# Fitting a minibinder to the helical face of a LYR domain protein

The surface covered by this binder was a helical face of a Complex 1 LYR protein domain-containing protein from Agaricomycetes. Arginines and a lysine lay among its leucines and aromatic rings, and the 86-residue minibinder crossed it with two helices. Structures and outcomes alike were computed, so every statement about binding is a prediction drawn from a modeled interface, not a measurement.

Target sequence: MSHPTPNSILRLYSSMLRTSRSFSSYNFREYFVRRTKSTFREIQAEKDPLRAASLFRKAAEEHTVLKRSALVNQLYGGWRLVVEKQKPVRQRSDS

Starting binder: MSKIEKALKKVRRRREKAEEILDDLEEELEEVVDELDDVGDDDDDDDDEEEEERLQERAYELVEMIWEEHDIIHALEKIELALEAQ

Here is the predicted structure of the unmutated complex.
């Protein structure tokens, strides 16, 4: 397993930044943008090719999860809540 | 308007401008990354190596500018929170 290429790192970073900034919540945006920056600093600083490839793979897996979270956030980010249904937070766990 | 309210309004305006700049930088970075993908797909020629290096240099410049702008936004947001707590 070799060190990730500069182009692949840049592509992942660009994608993660866009996904992180798509959250409507200020606190989520700040958290994920900072996490993205920290992750890519780690990959760039890592001199061991095997560890860098592991960090890159982990970041790609996290991005896949982040994309799903951002999509859900957009769907429920305000304008659709009135149309779709009430906010049934407590009904889910009640008998 | 109080001095705190004037300061808050000024900080918010500057943060909003910084966010606009950040959006433009990210859009340009995505374009550069797309161009890098095209160079990689069509490279059967040594001249593509020089263009790839130029695009990579621009991409790293954009990454640095994005980090700087995000740091500016974060600092301004902390100031906003402090002023709002007054």

Each variant was built on, and compared with, the best design so far, called the incumbent. Changes are always in the binder, and the target's residues are labeled as such.

## Along the two binder helices

E26->K/L36->F/V63->A was predicted to be damaging. In the incumbent, E26 formed a salt bridge with target R21, L36 lay against target N7, and V63 met target Y13. The variant could not be placed reliably, leaving its contacts unknown. A lysine facing an arginine may have been repelled, but no single change could be blamed.

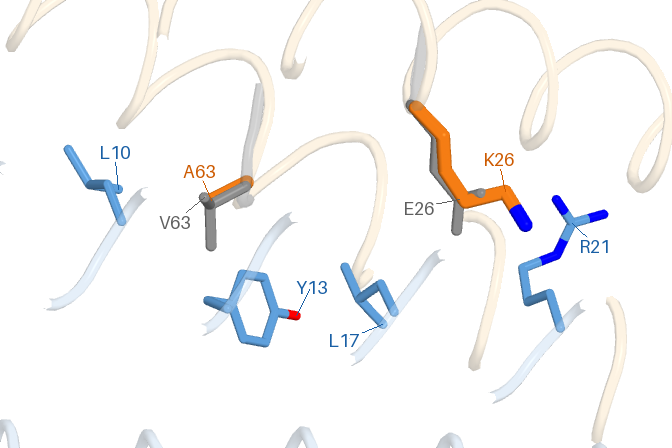
E26->K/V63->A laid onto the earlier pose near target L10, Y13, L17 and R21, with old side chains gray, new ones orange and target residues blue. Here and below, any dashes link polar atoms that lie close in one sampled model; the description keeps to bonds found in a majority of the models.

With E52->F/Y60->W, predicted affinity was far lower. On helix 2, E52 had hydrogen-bonded to target N7, and Y60 had rested on target L10. Phenylalanine cannot supply that bond, and tryptophan needs more room than tyrosine, but without a dependable model of the complex these remained possibilities.

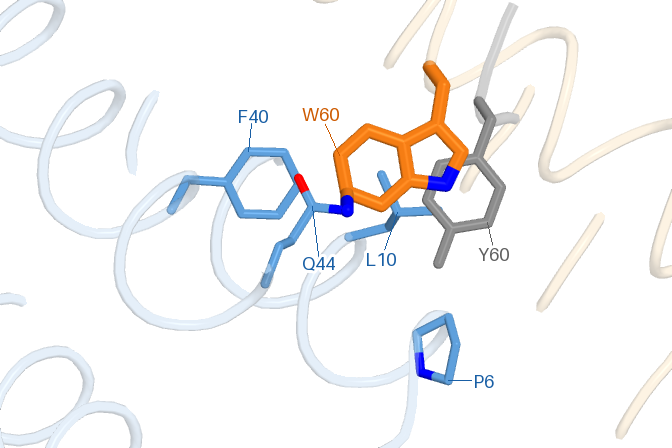
Y60->W beside target P6, L10, F40 and Q44.

L29->F/V33->S/E77->W was predicted to be tolerated. F29 extended its position's reach from target S14 to target L10 and Y13, whereas the small, polar S33 gave up valine's hold on target L10 and R11. W77 stayed against target Y26 without glutamate's hydrogen bond. Gains and losses may have canceled, and the incumbent was retained.

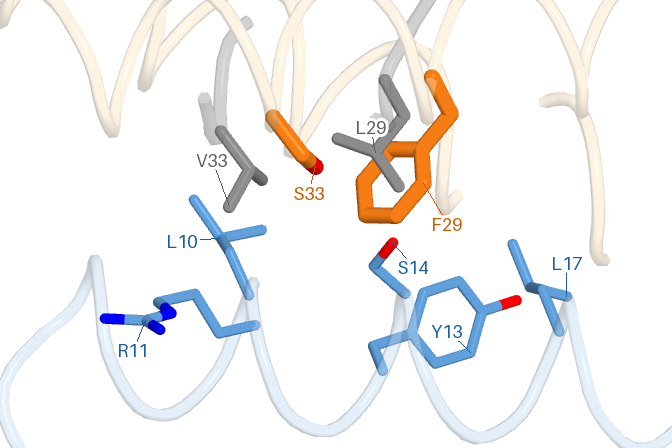
L29->F/V33->S among target L10, R11, Y13, S14 and L17.

E77->F alone was predicted to be highly advantageous, and became the incumbent. Near the end of helix 2, the glutamate had hydrogen-bonded to target Y26 but also sat close to the like charge of target E30. Phenylalanine kept the contact with the tyrosine. Removing the repulsion and offering a nonpolar ring apparently outweighed the lost bond.

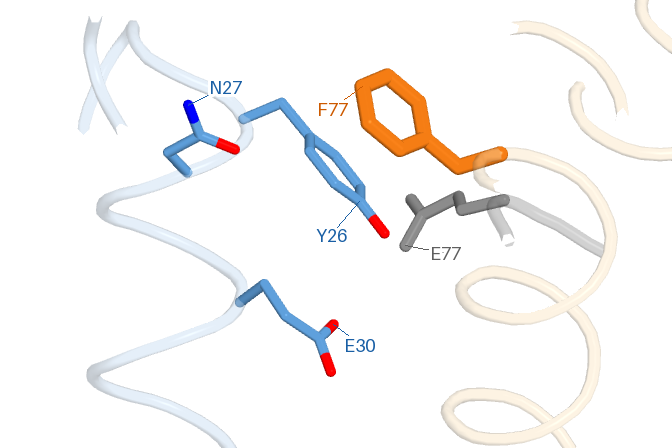
E77->F with target Y26, N27 and E30.

## Around target N7 and the neighboring patch

Predicted affinity was lower for L36->I, which was dropped. Both isomers lay against target N7 from the end of helix 1, but the asparagine's hydrogen bonds moved from binder E52 and Q56 to binder D37 and the V33 backbone. Isoleucine branches nearer the backbone and may have fitted less comfortably, although the contacts gave no clear explanation.

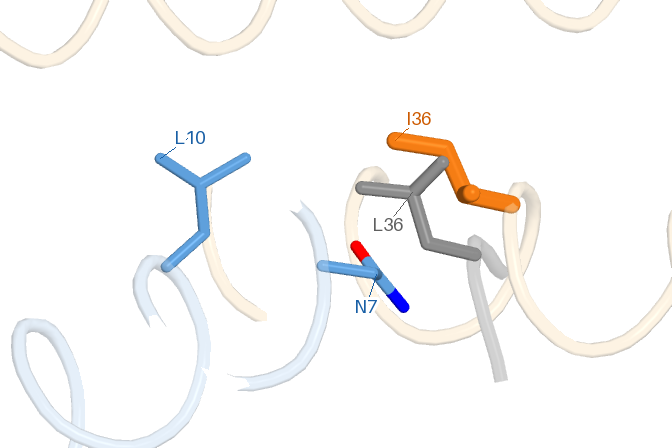
L36->I next to target N7 and L10.

Q56->T was also predicted to be damaging. Glutamine had reached from helix 2 to hydrogen-bond with target N7, while the shorter threonine made no lasting contact. Binder E52 lost its bond to that asparagine too, and binder D37 gained one. Reach probably mattered while Q56 was serving as a partner for target N7.

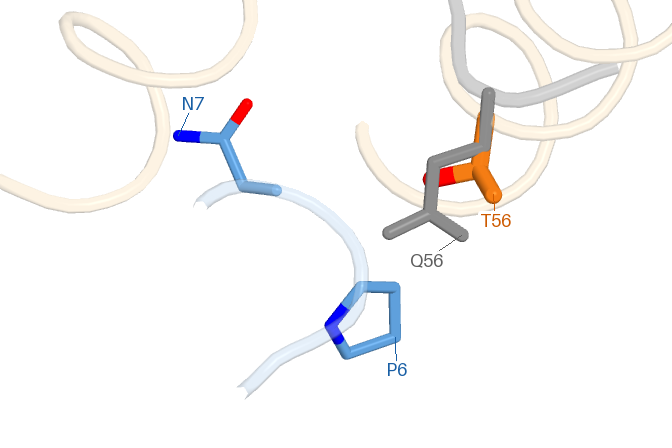
Q56->T near target P6 and N7.

L36->G/V63->I/F77->Y gave higher predicted affinity, and all three changes were carried forward. G36 largely withdrew from target N7, I63 filled valine's place against target Y13 and F40 with a slightly larger side chain, and Y77 remained on target Y26. Binder E26 also gained contact with target L17.

Target N7 again switched to binder D37 and the V33 backbone. Since the same switch had accompanied a loss with L36->I, it could not by itself explain the gain. Fuller packing at position 63 was plausible, but was not tested alone.

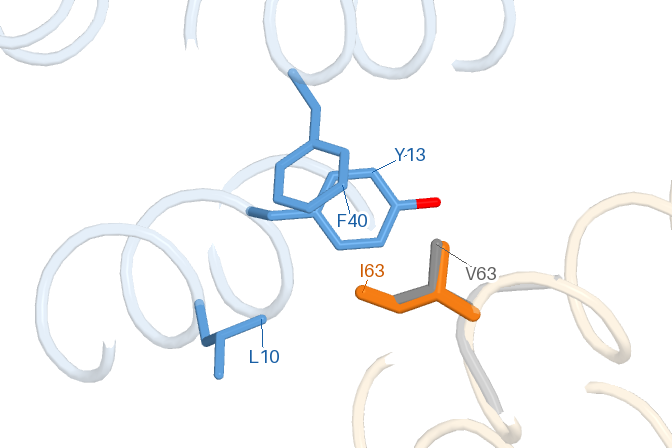
V63->I amid target L10, Y13 and F40.

## The target's arginines and their surroundings

E19->L/D23->S/Y60->Q was predicted to be severely damaging. Position 19 only grazed target R21 before and after, but S23 lost aspartate's salt bridge to it. On helix 2, Q60 preserved a hydrogen bond to target Q44 while giving up the ring's packing against target L10, F40 and Q44. Either the missing charge or the missing ring could have been costly.

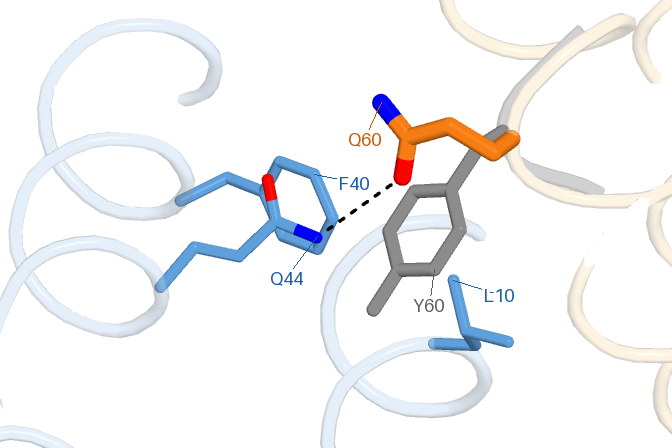
Y60->Q facing target L10, F40 and Q44.

For E20->L/D34->Q/D37->L, predicted affinity was lower. Position 20 stayed clear of the target, whereas D34 and D37 had both formed salt bridges with target R11. Q34 hardly reached it, and L37 lay against target R11 and N7 without bonding to either. Target N7 returned to binder E52 and Q56. Depriving the arginine of its acidic partners seemed the likeliest cause.

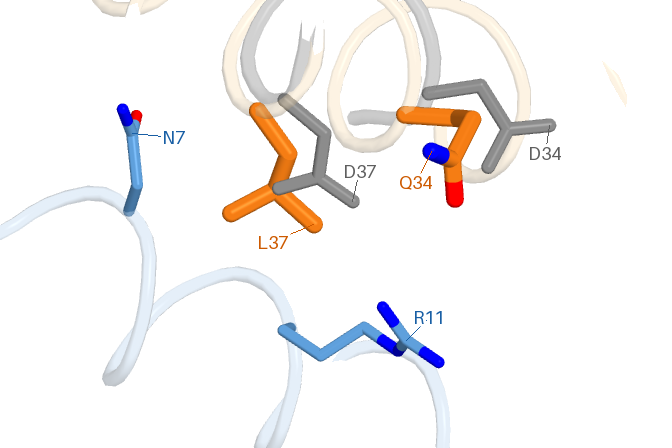
D34->Q/D37->L near target N7 and R11, with the old binder laid onto the new pose.

Predicted affinity was much lower with E19->M/D23->F/E26->N. These helix 1 acids had flanked target R21, with D23 and E26 forming salt bridges and E26 also touching target L17. No trustworthy placement emerged for the variant. Neutralizing the whole cluster may have left the arginine with little to attract it.

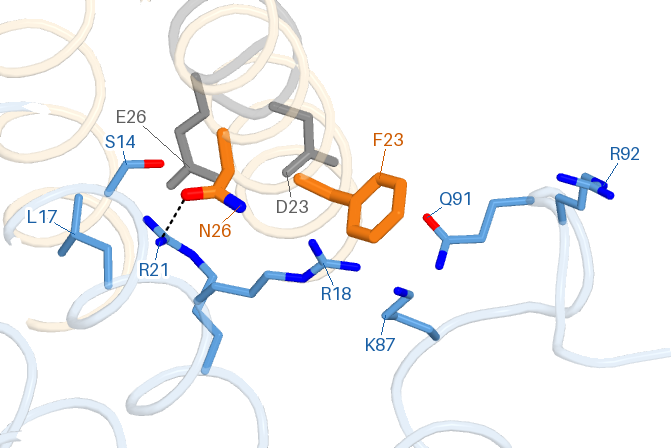
D23->F/E26->N with target S14, L17, R18, R21, K87, Q91 and R92.

E26->I/W67->E was predicted to be advantageous, and this variant replaced the incumbent. I26 kept contact with target L17 and R21 but surrendered the salt bridge, while binder E19 now bonded to target R21 through its backbone and paired with target R29. W67 had hydrogen-bonded to target Y13 and leaned on target K37, F40 and R41. E67 retained the lysine contact and formed a salt bridge with the arginine.

Isoleucine suits a leucine and the nonpolar stem of an arginine, and glutamate suits a basic patch. Both changes thus made chemical sense, though their contributions could not be separated.

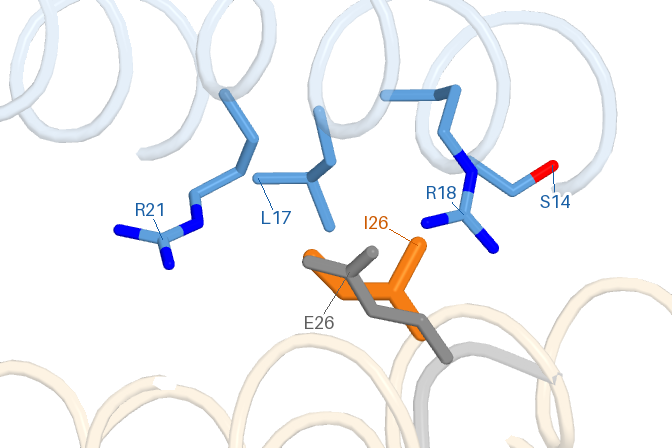
E26->I against target S14, L17, R18 and R21.

E19->Q lowered predicted affinity and was discarded. In the new incumbent, E19 formed salt bridges with target R21 and R29, along with its backbone hydrogen bond to the former. Glutamine only brushed these arginines. Because the two side chains are nearly the same size, the result pointed to negative charge as the useful property here.

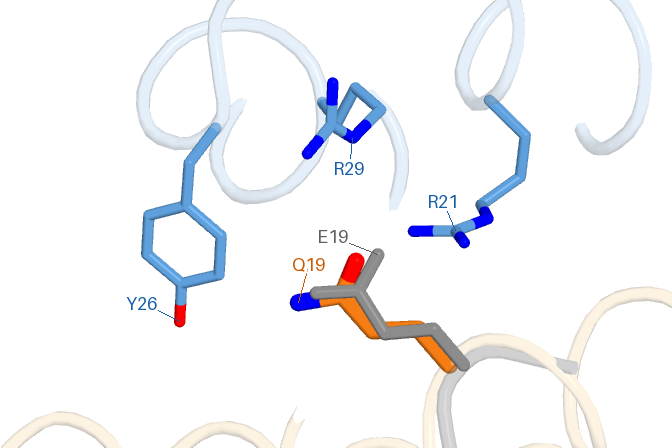
E19->Q near target R21, Y26 and R29.

## The rim and the center of the interface

E27->K was predicted to be tolerated, so the incumbent stayed. The glutamate on helix 1 had only skimmed target R18, and lysine made no persistent contact. Even a charge reversal apparently mattered little at so peripheral a position.

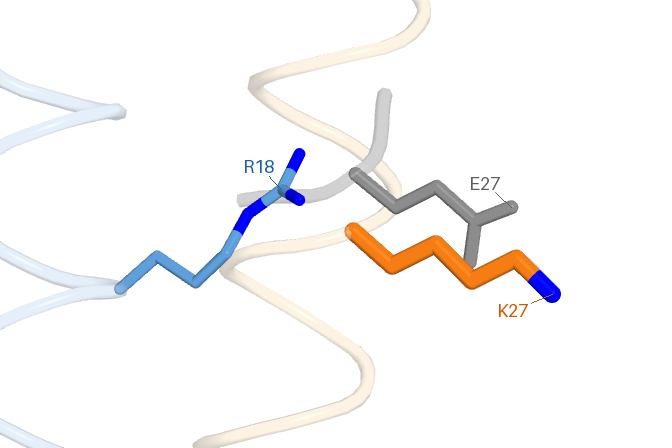
E27->K near target R18.

Predicted affinity was essentially unchanged by E67->D/D71->E, and neither change was kept. The shorter D67 formed its salt bridge with target K37 instead of target R41, while position 71 stayed at the fringe of that lysine. This basic patch seemed able to accept an acid of either length.

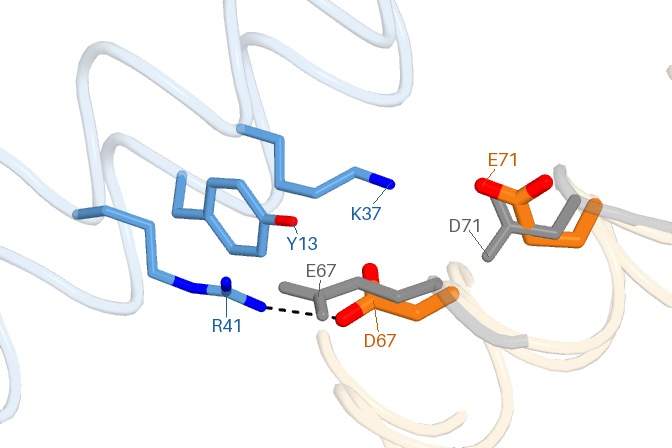
E67->D/D71->E beside target Y13, K37 and R41.

Q56->L was predicted to be tolerated, without displacing the incumbent. Q56 no longer bonded to target N7 and had only faint contact with target P6 and L10, which may explain why it could now be replaced. Leucine settled against the proline, while binder Y60 traded target F40 and Q44 for target L10.

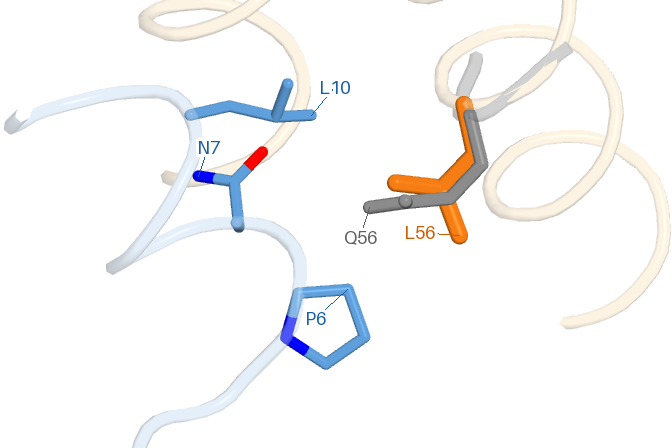
Q56->L with target P6, N7 and L10.

I26->H/Q56->M/Y60->L was predicted to be strongly damaging. H26 kept target L17 but lost target R21, and M56 gained contact with target P6 and L10. L60 lost tyrosine's packing against target F40 and its hydrogen bond to target Q44. Binder L29 and I66 also parted from target Y13 and L17, respectively. Given the tolerance of leucine at 56, the changes at 26 and 60 were the stronger suspects.

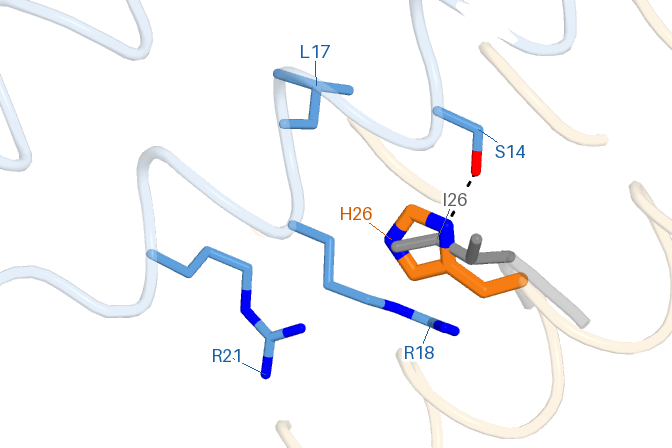
I26->H near target S14, L17, R18 and R21, with the old binder laid onto the new pose.

E27->D left predicted affinity about level and was not adopted. Aspartate formed a salt bridge with target R18, which glutamate had scarcely reached. An exposed ion pair competes with water, and this arginine already had a partner in binder E30, so the addition may have been worth little.

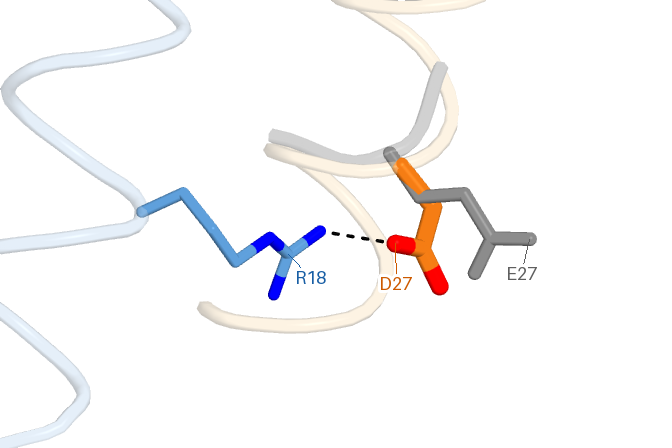
E27->D next to target R18.

With L29->E, predicted affinity was far lower. From the middle of helix 1, leucine had nestled against target Y13 and S14. Glutamate hydrogen-bonded to the serine but lost that packing. The bond probably could not repay the cost of putting a charge into a largely nonpolar pocket, even on a target so rich in arginine.

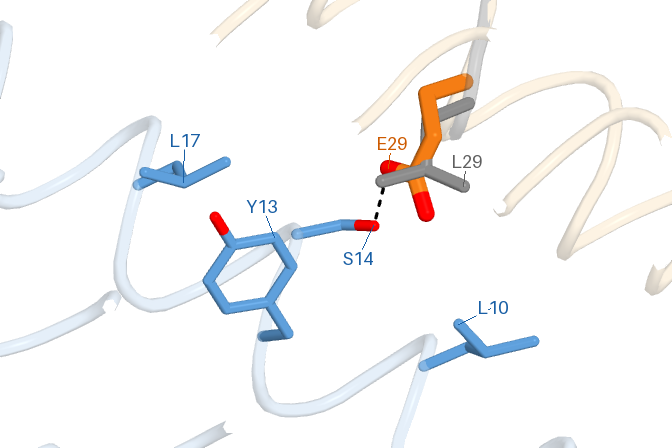
L29->E among target L10, Y13, S14 and L17.

E27->Y/Q56->S/D71->E was predicted to be tolerated, and the incumbent stood. Y27 was as marginal to target R18 as glutamate had been. S56 lost a faint contact with target P6 and L10, and E71 drifted clear of target K37. These rim positions apparently had little to lose.

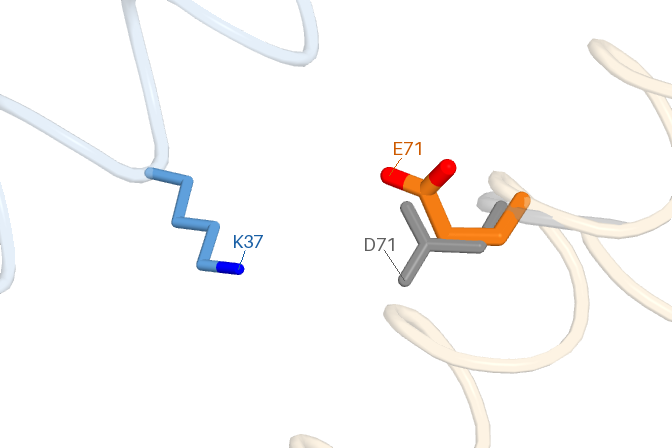
D71->E near target K37.

## The assembled interface

The best design was the E26->I/W67->E variant, which also carried L36->G, V63->I and tyrosine at 77. Its interface was modeled with confidence, and its predicted affinity was far higher than that of the starting binder.

Final binder: MSKIEKALKKVRRRREKAEEILDDLIEELEEVVDEGDDVGDDDDDDDDEEEEERLQERAYELIEMIEEEHDIIHALYKIELALEAQ

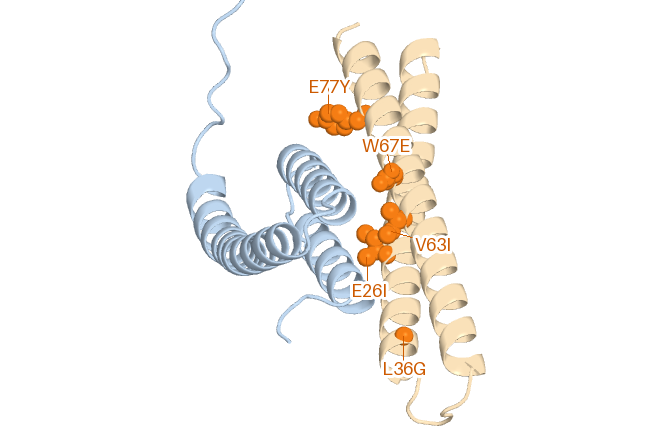
The whole final complex, with the target pale blue, the binder pale orange and side chains that differ from the start as orange spheres.

## What this target wants from a binder

The predictions favored a nonpolar center. Binder I26, L29, V33, A59, I63 and I66 covered target L10, Y13, S14, L17 and F40, with the clearest evidence for keeping position 29 hydrophobic. They also favored an uncharged aromatic ring at 77, against target Y26 and near target E30. Tyrosine at 60 appeared worth keeping, although it was only ever replaced alongside other changes.

Around that center, the predictions favored acids that reached the target's basic residues: E19 for target R21 and R29, D23 for target R21, D34 and D37 for target R11, and glutamate or aspartate at 67 for target R41 or K37. Of these, only E19 was tested alone. Position 27 was permissive, as was 56 once target N7 had other partners, and 71 accepted either acid.

The predictions argued against a charge at 29, an acid at 77, isoleucine in place of leucine at 36, and removal of the acids around target R11 and R21. A new hydrogen bond or salt bridge did not guarantee higher predicted affinity, and its value seemed to depend on where it sat and what packing it displaced.